# Side-chain swaps in a minibinder against an Arthrobacter 4'-phosphopantetheinyl transferase family protein

Target sequence: MALSLSRAGGWTLLAAVVDAAPETRLGIDIEDPSRTGFDGFDALALAPAERLALRDLTADLLPAARARLWARKEAWLKMTGEGLRTAPSSVDVLECAGLRDLGPAETGLPAHLAAAVALSGPGQDAGSGGSGSS

Starting binder: MIKYKTVEVEIPNGDKKVKLTVTFDDDNRIYISAQEEEEEAAKKFLEKVKKNKNLSIEELVEKE

In silico complex, binder last:
Amino acid sequence: MALSLSRAGGWTLLAAVVDAAPETRLGIDIEDPSRTGFDGFDALALAPAERLALRDLTADLLPAARARLWARKEAWLKMTGEGLRTAPSSVDVLECAGLRDLGPAETGLPAHLAAAVALSGPGQDAGSGGSGSS
Amino acid sequence: MIKYKTVEVEIPNGDKKVKLTVTFDDDNRIYISAQEEEEEAAKKFLEKVKKNKNLSIEELVEKE
């Protein structure tokens, strides 16, 4: 069974795929916006297109937007198994198939936490240019 | 769109009850959320799901 766990903001999210094929990979991540808005975060963590997507947001919207991008990126890297061995800024989550946001109605998490899930098909297709989200 | 069903469950833990939010979707994914201090109860519930994959959530809550 594929399994992933993440903790943020005093909450835990667990995810699993029941009866998963052996090559199935799963990553989830939840993020607290208060932990993602420090100096240097964008250059360290975000791809160029992701930084461009933030340019027109007002300052009060930036922490949530950063947390959403970071949750997607961590979920993706957990799913691929690369983790911190891959520079986060080298992955553009705006282009990743199999990655989606999880809303508070679906998870029961507080609405301010960002949450995302990444699920591979057969392990050879876990990259940009794959099928649309399922 | 992925369809899902989300329910809150209360599970006995000693002389208290803990709340979990459990979601199933039609891609055979299960999500369980809980406050961090209830994480072990969430893990135990997931193990029950794994061992009893033909049971409904309601049946799993009642199973010892």

All structures and binding effects here were computed, not measured.

## I2->V, A34->K, E37->M, E39->N

I2->V, A34->K, E37->M and E39->N on the binder: predicted binding fell sharply against the starting design. No reliable complex emerged. Originally, binder I2 lay against target R100, A34 made a backbone hydrogen bond to target T12, and E37 had no lasting contact. E39, in the binder's helix, formed a salt bridge with target R7 and hydrogen-bonded to T12. Neutral asparagine could not supply that charge, one possible cause among several.

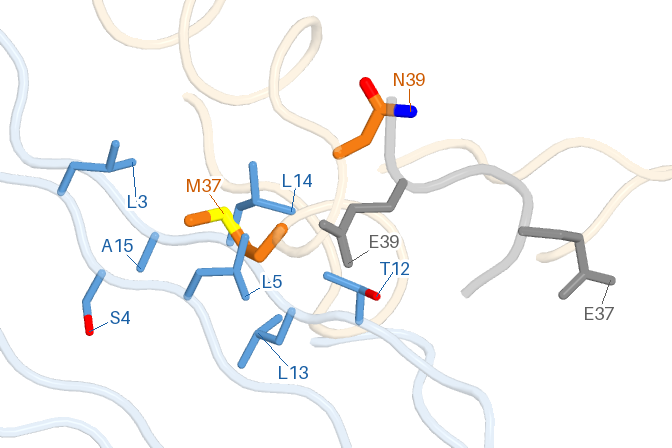
E39->N and E37->M overlaid on the starting complex near target L5, T12 and L14, with old side chains gray, new ones orange and target residues blue. These views use one predicted model apiece and draw its polar contacts as dashes; the text follows the consensus of the predictions, so the two can differ.

## Y31->F, E39->K

It seemed that Y31->F with E39->K left predicted affinity lower. On the binder's third strand, F31 kept tyrosine's contacts with target A15 and L102 and added V117. K39 replaced the salt bridge to target R7 with neighboring positive charges, although binder E36 picked up the bridge. Binder T6 also lost its hydrogen bond to the target's E106 backbone. The charge reversal looked the likelier culprit.

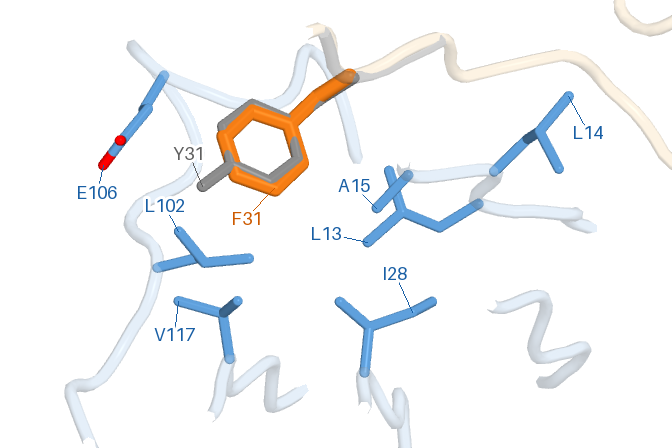
Y31->F near target A15, L102 and V117.

## E39->Q, A42->M

The takeaway for E39->Q with A42->M: modelled binding deteriorated. In the binder's helix, the longer M42 settled against target T12 and L14, where alanine had only grazed L14. Uncharged Q39 gave up both the R7 salt bridge and the T12 hydrogen bond, and binder T6 again let go of target E106. The added packing apparently could not cover those polar losses.

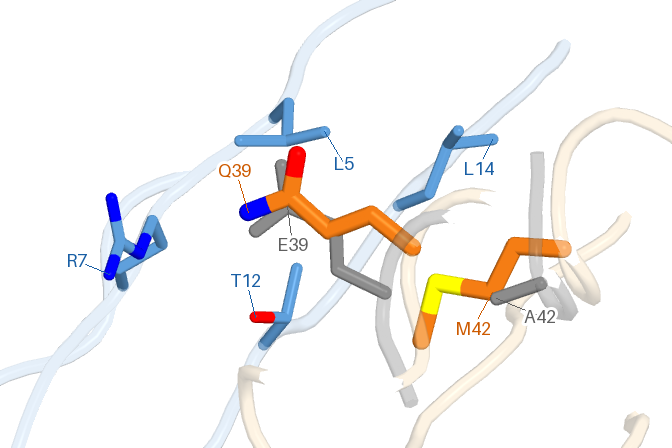
E39->Q and A42->M beside target L5, R7, T12 and L14.

## I30->V, Y31->E, Q35->A, E36->I

Carrying I30->V, Y31->E, Q35->A and E36->I, the binder was predicted to interact far more weakly than the current lead. Its placement became uncertain. Binder I30 and E36 had made backbone hydrogen bonds to target A16 and G10, while Q35 rested on target W11. E31 would have brought a charge to the nonpolar A15 and L102 surface, a plausible but unisolated cost.

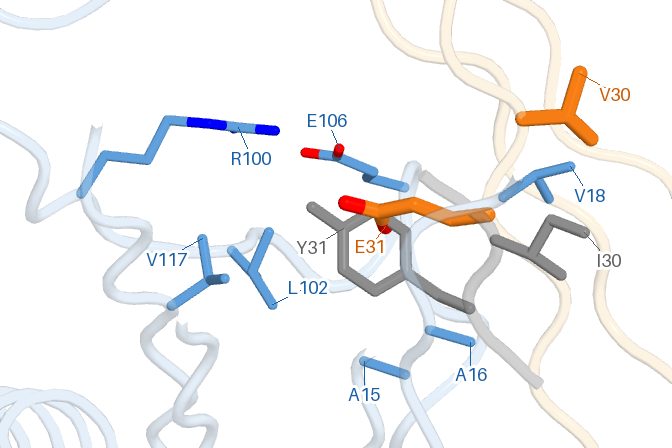
Y31->E and I30->V overlaid on the lead's complex near target A15, A16 and L102.

## R29->K, I32->G, E37->I, E39->Q

As for R29->K, I32->G, E37->I and E39->Q, computed binding suffered badly. No dependable arrangement was found. Binder I32 had paired its backbone with target L14, and flexible glycine may have loosened that strand. Q39 also removed the charge facing target R7. K29 retained a positive charge at a position close to target R100, and binder position 37 had no steady contact to lose.

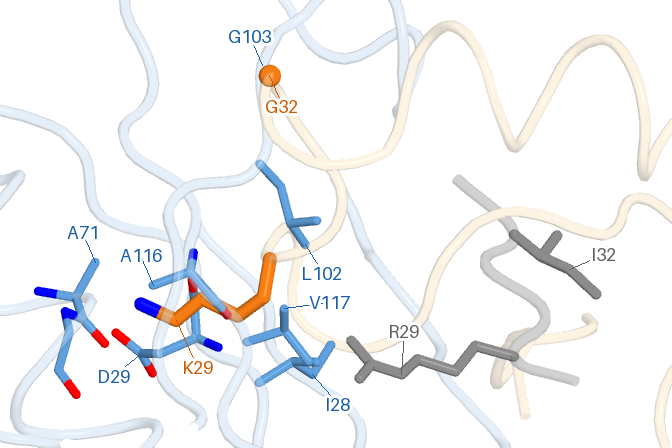
R29->K and I32->G overlaid on the lead's complex, with target I28, L102 and V117 drawn.

## D27->K, R29->N

The model estimated that D27->K with R29->N boosted binding. Binder loop position 27 only brushed target V17, before and after. R29 had leaned on target L119 while sitting near the like-charged R100, whereas neutral N29 made just glancing contact with A16, V17 and L119. Relief of repulsion may have outweighed the lost packing, though neither swap was tested alone. Both were carried forward in the new lead.

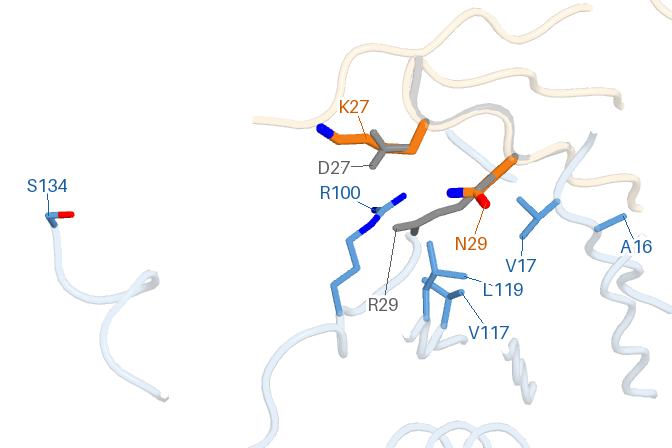
R29->N and D27->K near target V17, R100 and L119.

## Y4->N, T21->L, Y31->Q, K50->M

Y4->N, T21->L, Y31->Q and K50->M on the binder: predicted binding went down against the current lead. N4 lost the ring's contact with target E106. Q31 touched target L13 instead of A15, L102 and V117, the patch that Y31 covered in the lead. L21 still met target G108, and M50 added target V18 to its contact with M1. Trading aromatic rings for smaller polar groups probably cost more than this gained.

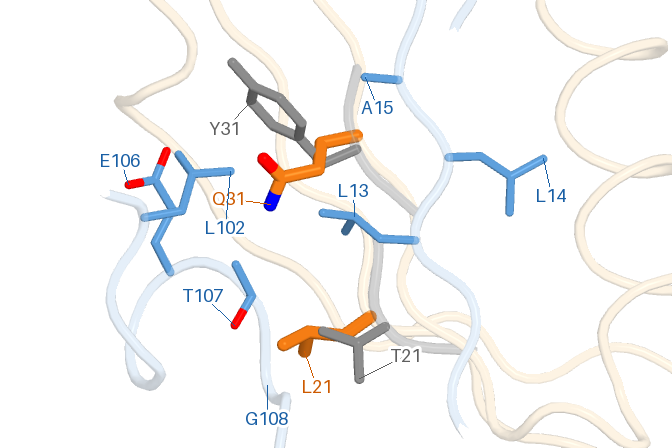
Y31->Q and T21->L near target L13, A15, L102 and G108.

## I2->L, I32->K

It appeared that I2->L with I32->K left expected affinity far lower. The model could not place this candidate reliably. Leucine was a mild change for binder I2, which had touched target R100. Binder I32 had bonded to target L14 through its backbone, so the contacts alone did not explain the drop. Its branched, nonpolar side chain may have supported the strand in a way lysine could not.

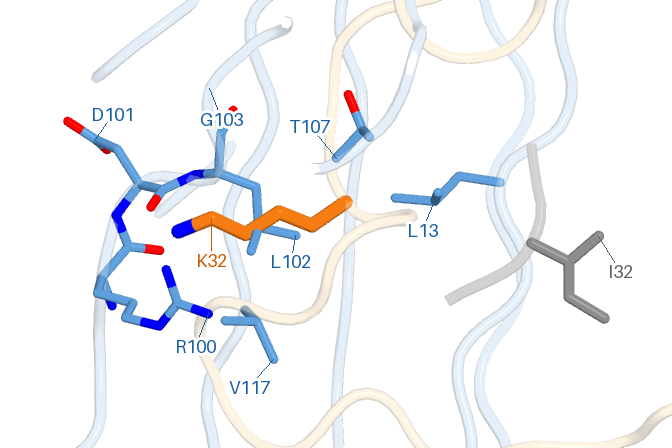
I32->K overlaid on the lead's complex, with target L13, L102 and V117 drawn.

## Y4->F, I30->V

The takeaway for Y4->F with I30->V: predicted binding held about steady. Binder F4 stayed against target E106 and also reached A105, suggesting the tyrosine hydroxyl was dispensable. The shorter V30 lost packing against target A16 but kept the backbone hydrogen bond, consistent with valine's preference for strands. Neither swap was adopted from this candidate.

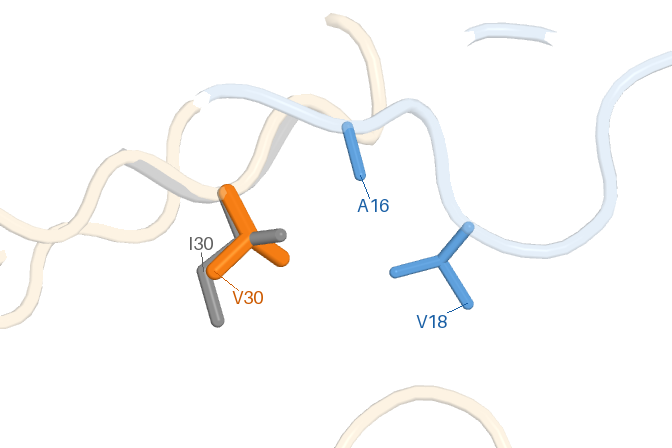
I30->V beside target A16 and V18.

## Y31->E, I32->G, S33->G, E36->D

With Y31->E, I32->G, S33->G and E36->D, the binder's modelled interaction was much weaker than the current lead's. No trustworthy complex formed. Binder S33 had hydrogen-bonded to the target's T107 backbone and touched L109, and E36 had paired with target G10. Adjacent glycines likely destabilized the strand running along target L14, while E31 again set a charge against a nonpolar patch.

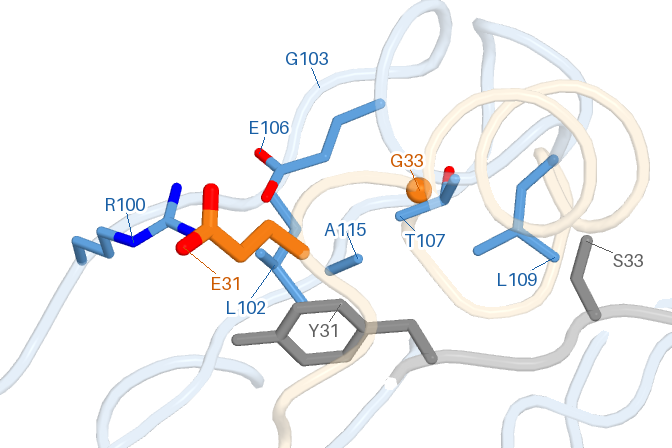
Y31->E and S33->G overlaid on the lead's complex near target L102, T107 and L109.

## T21->W, S33->D

On the matter of T21->W and S33->D, predicted binding suffered severely. The candidate had no convincing position on the target. Binder T21 had sat against target G108, where tryptophan may have been too bulky. Aspartate could not readily donate a hydrogen bond as the S33 hydroxyl could, and it brought a charge toward target T107 and L109. Either swap could have been responsible.

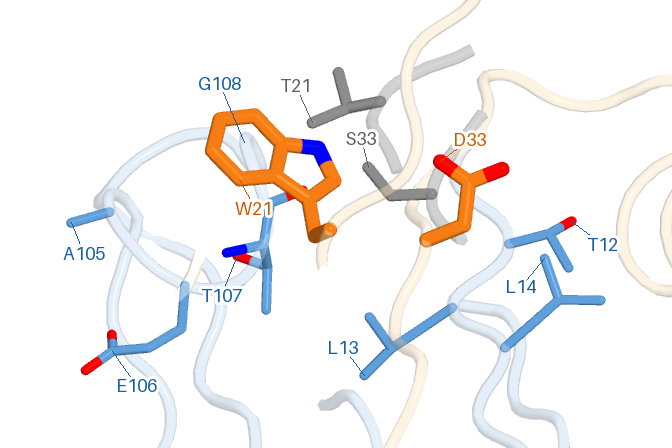
S33->D and T21->W near target E106, T107 and G108.

## T6->Q, T23->N, E36->L, E39->H

The model estimated that T6->Q, T23->N, E36->L and E39->H diminished binding. Both binder threonines had hydrogen-bonded to the target's E106 backbone. Q6 made no lasting contact, while N23 stayed against E106 but moved its bond to T107. L36 lost hold of target G10, and H39 merely skimmed target L5, R7 and T12. New contacts from binder I30 and S33 apparently did not compensate.

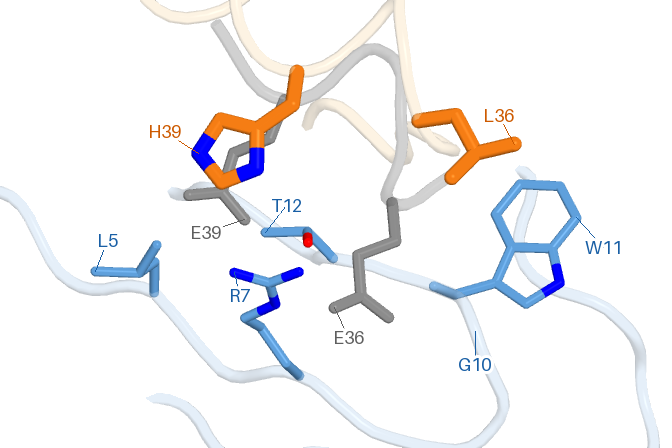
E39->H and E36->L near target R7, G10 and T12.

## N28->G, Q35->P

N28->G and Q35->P on the binder: computed binding was roughly flat against the current lead. At opposite ends of the binder's third strand, G28 kept the backbone hydrogen bond to target V18, and P35 rested on target W11 as glutamine had. Glycine and proline often disrupt strands, but these end positions seemed to tolerate them. The lead was unchanged.

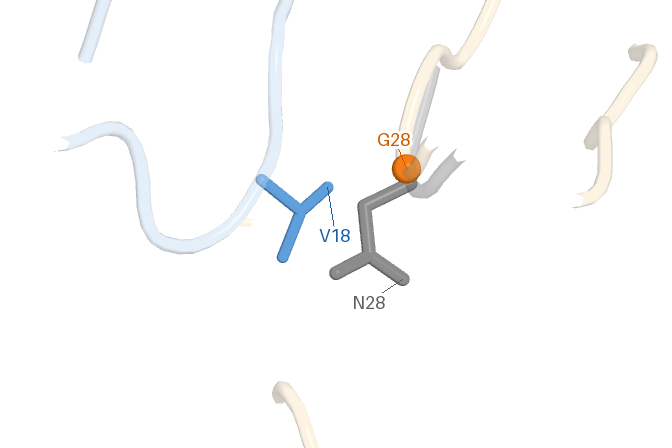
N28->G beside target V18.

## N28->G, I30->V, Y31->F, Q35->P

It seemed that N28->G, I30->V, Y31->F and Q35->P together left predicted affinity higher. Binder G28 and V30 kept their backbone bonds to target V18 and A16, though V30 again lost packing. F31 covered target A15, L102 and V117 as tyrosine had, and P35 stayed on target W11. These contacts did not explain the gain. Dropping the hydroxyl may have suited the nonpolar patch, but Y31->F was never isolated. All four swaps entered the lead.

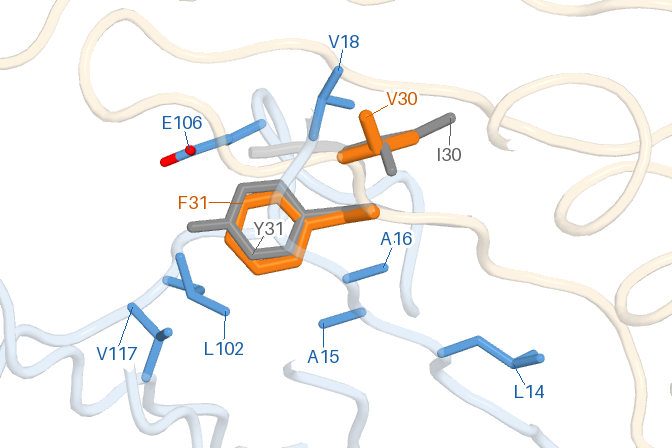
Y31->F and I30->V near target A15, A16, L102 and V117.

## Y4->F, D25->Q, E36->A, E39->D

The takeaway for Y4->F, D25->Q, E36->A and E39->D: expected binding deteriorated. Binder Q25 turned a like-charge encounter with target E106 into a hydrogen bond, but lost the lead's salt bridge to target R100. A36 stayed bonded to target G10 and exchanged packing on R7 for W11. The shorter D39 kept the R7 salt bridge but lost the T12 hydrogen bond and packing on L5 and R7, suggesting that reach mattered as well as charge. F4 again added target A105, and binder T6 shifted its bond there from E106.

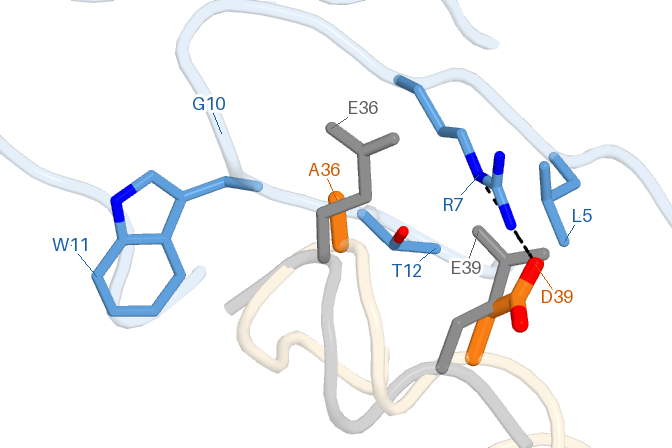
E36->A and E39->D near target R7, G10, W11 and T12.

## Y4->K, T23->M, I32->K, E39->D

Carrying Y4->K, T23->M, I32->K and E39->D, the binder was predicted to engage the target far more weakly than the current lead. No credible complex resulted. The swaps removed the Y4 ring and T23 hydroxyl that had met target E106, and shortened the acid facing target R7. Lysine also returned to binder position 32, opposite target L14. Blame could not be apportioned.

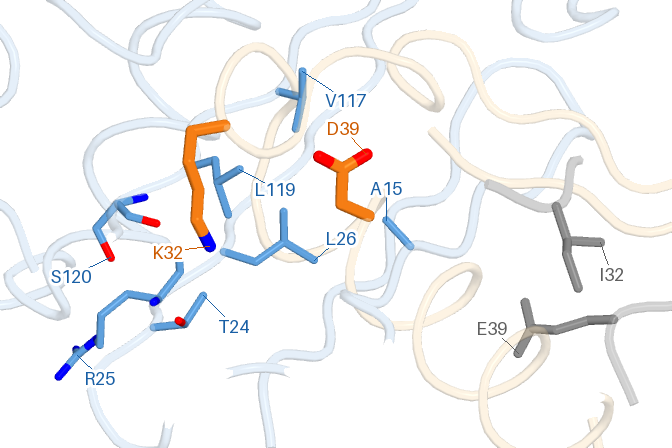
E39->D and I32->K overlaid on the lead's complex, with target A15, L26, V117 and L119 drawn.

## The resulting design and the target's preferences

The best design carried D27->K, N28->G, R29->N, I30->V, Y31->F and Q35->P. It was predicted to bind better than the start, with a confidently modelled interface.

Final binder: MIKYKTVEVEIPNGDKKVKLTVTFDDKGNVFISAPEEEEEAAKKFLEKVKKNKNLSIEELVEKE

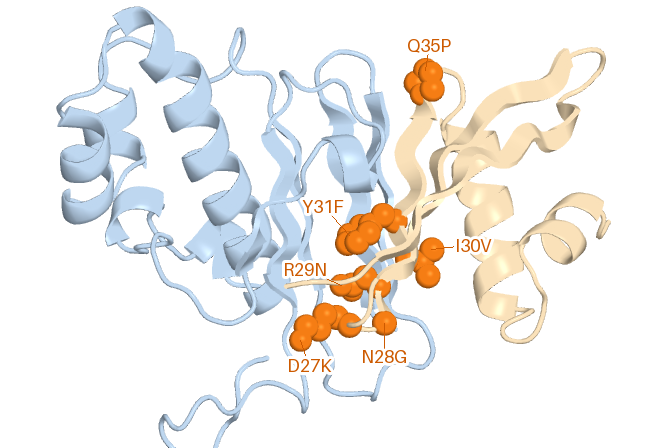
The final complex, with the target pale blue, the binder pale orange and side chains that differ from the start as orange spheres.

The predictions favored an intact binder strand pairing with the target's backbone: binder positions 28, 30, 32, 34 and 36 met target V18, A16, L14, T12 and G10. Position 30 accepted isoleucine or valine, and the strand's ends accepted G28 and P35. The preferred side chains were an aromatic at 31, over target A15, L102 and V117, isoleucine at 32, and a small hydroxyl at 33 for target T107.

Around target E106, the better-scoring designs kept an aromatic at binder position 4 and threonines at 6 and 23. Charge pairing favored binder E39 against target R7, with D25 near target R100 and a neutral residue at 29, alongside K27. From the binder's helix and the loop beyond it, L46 covered target L14 and A16, and K53 paired with target D19.

The predictions argued against glycine or charge at binder positions 31 to 33, tryptophan at 21, and any tested replacement of E39. Because swaps always came in groups, these preferences remained inferences.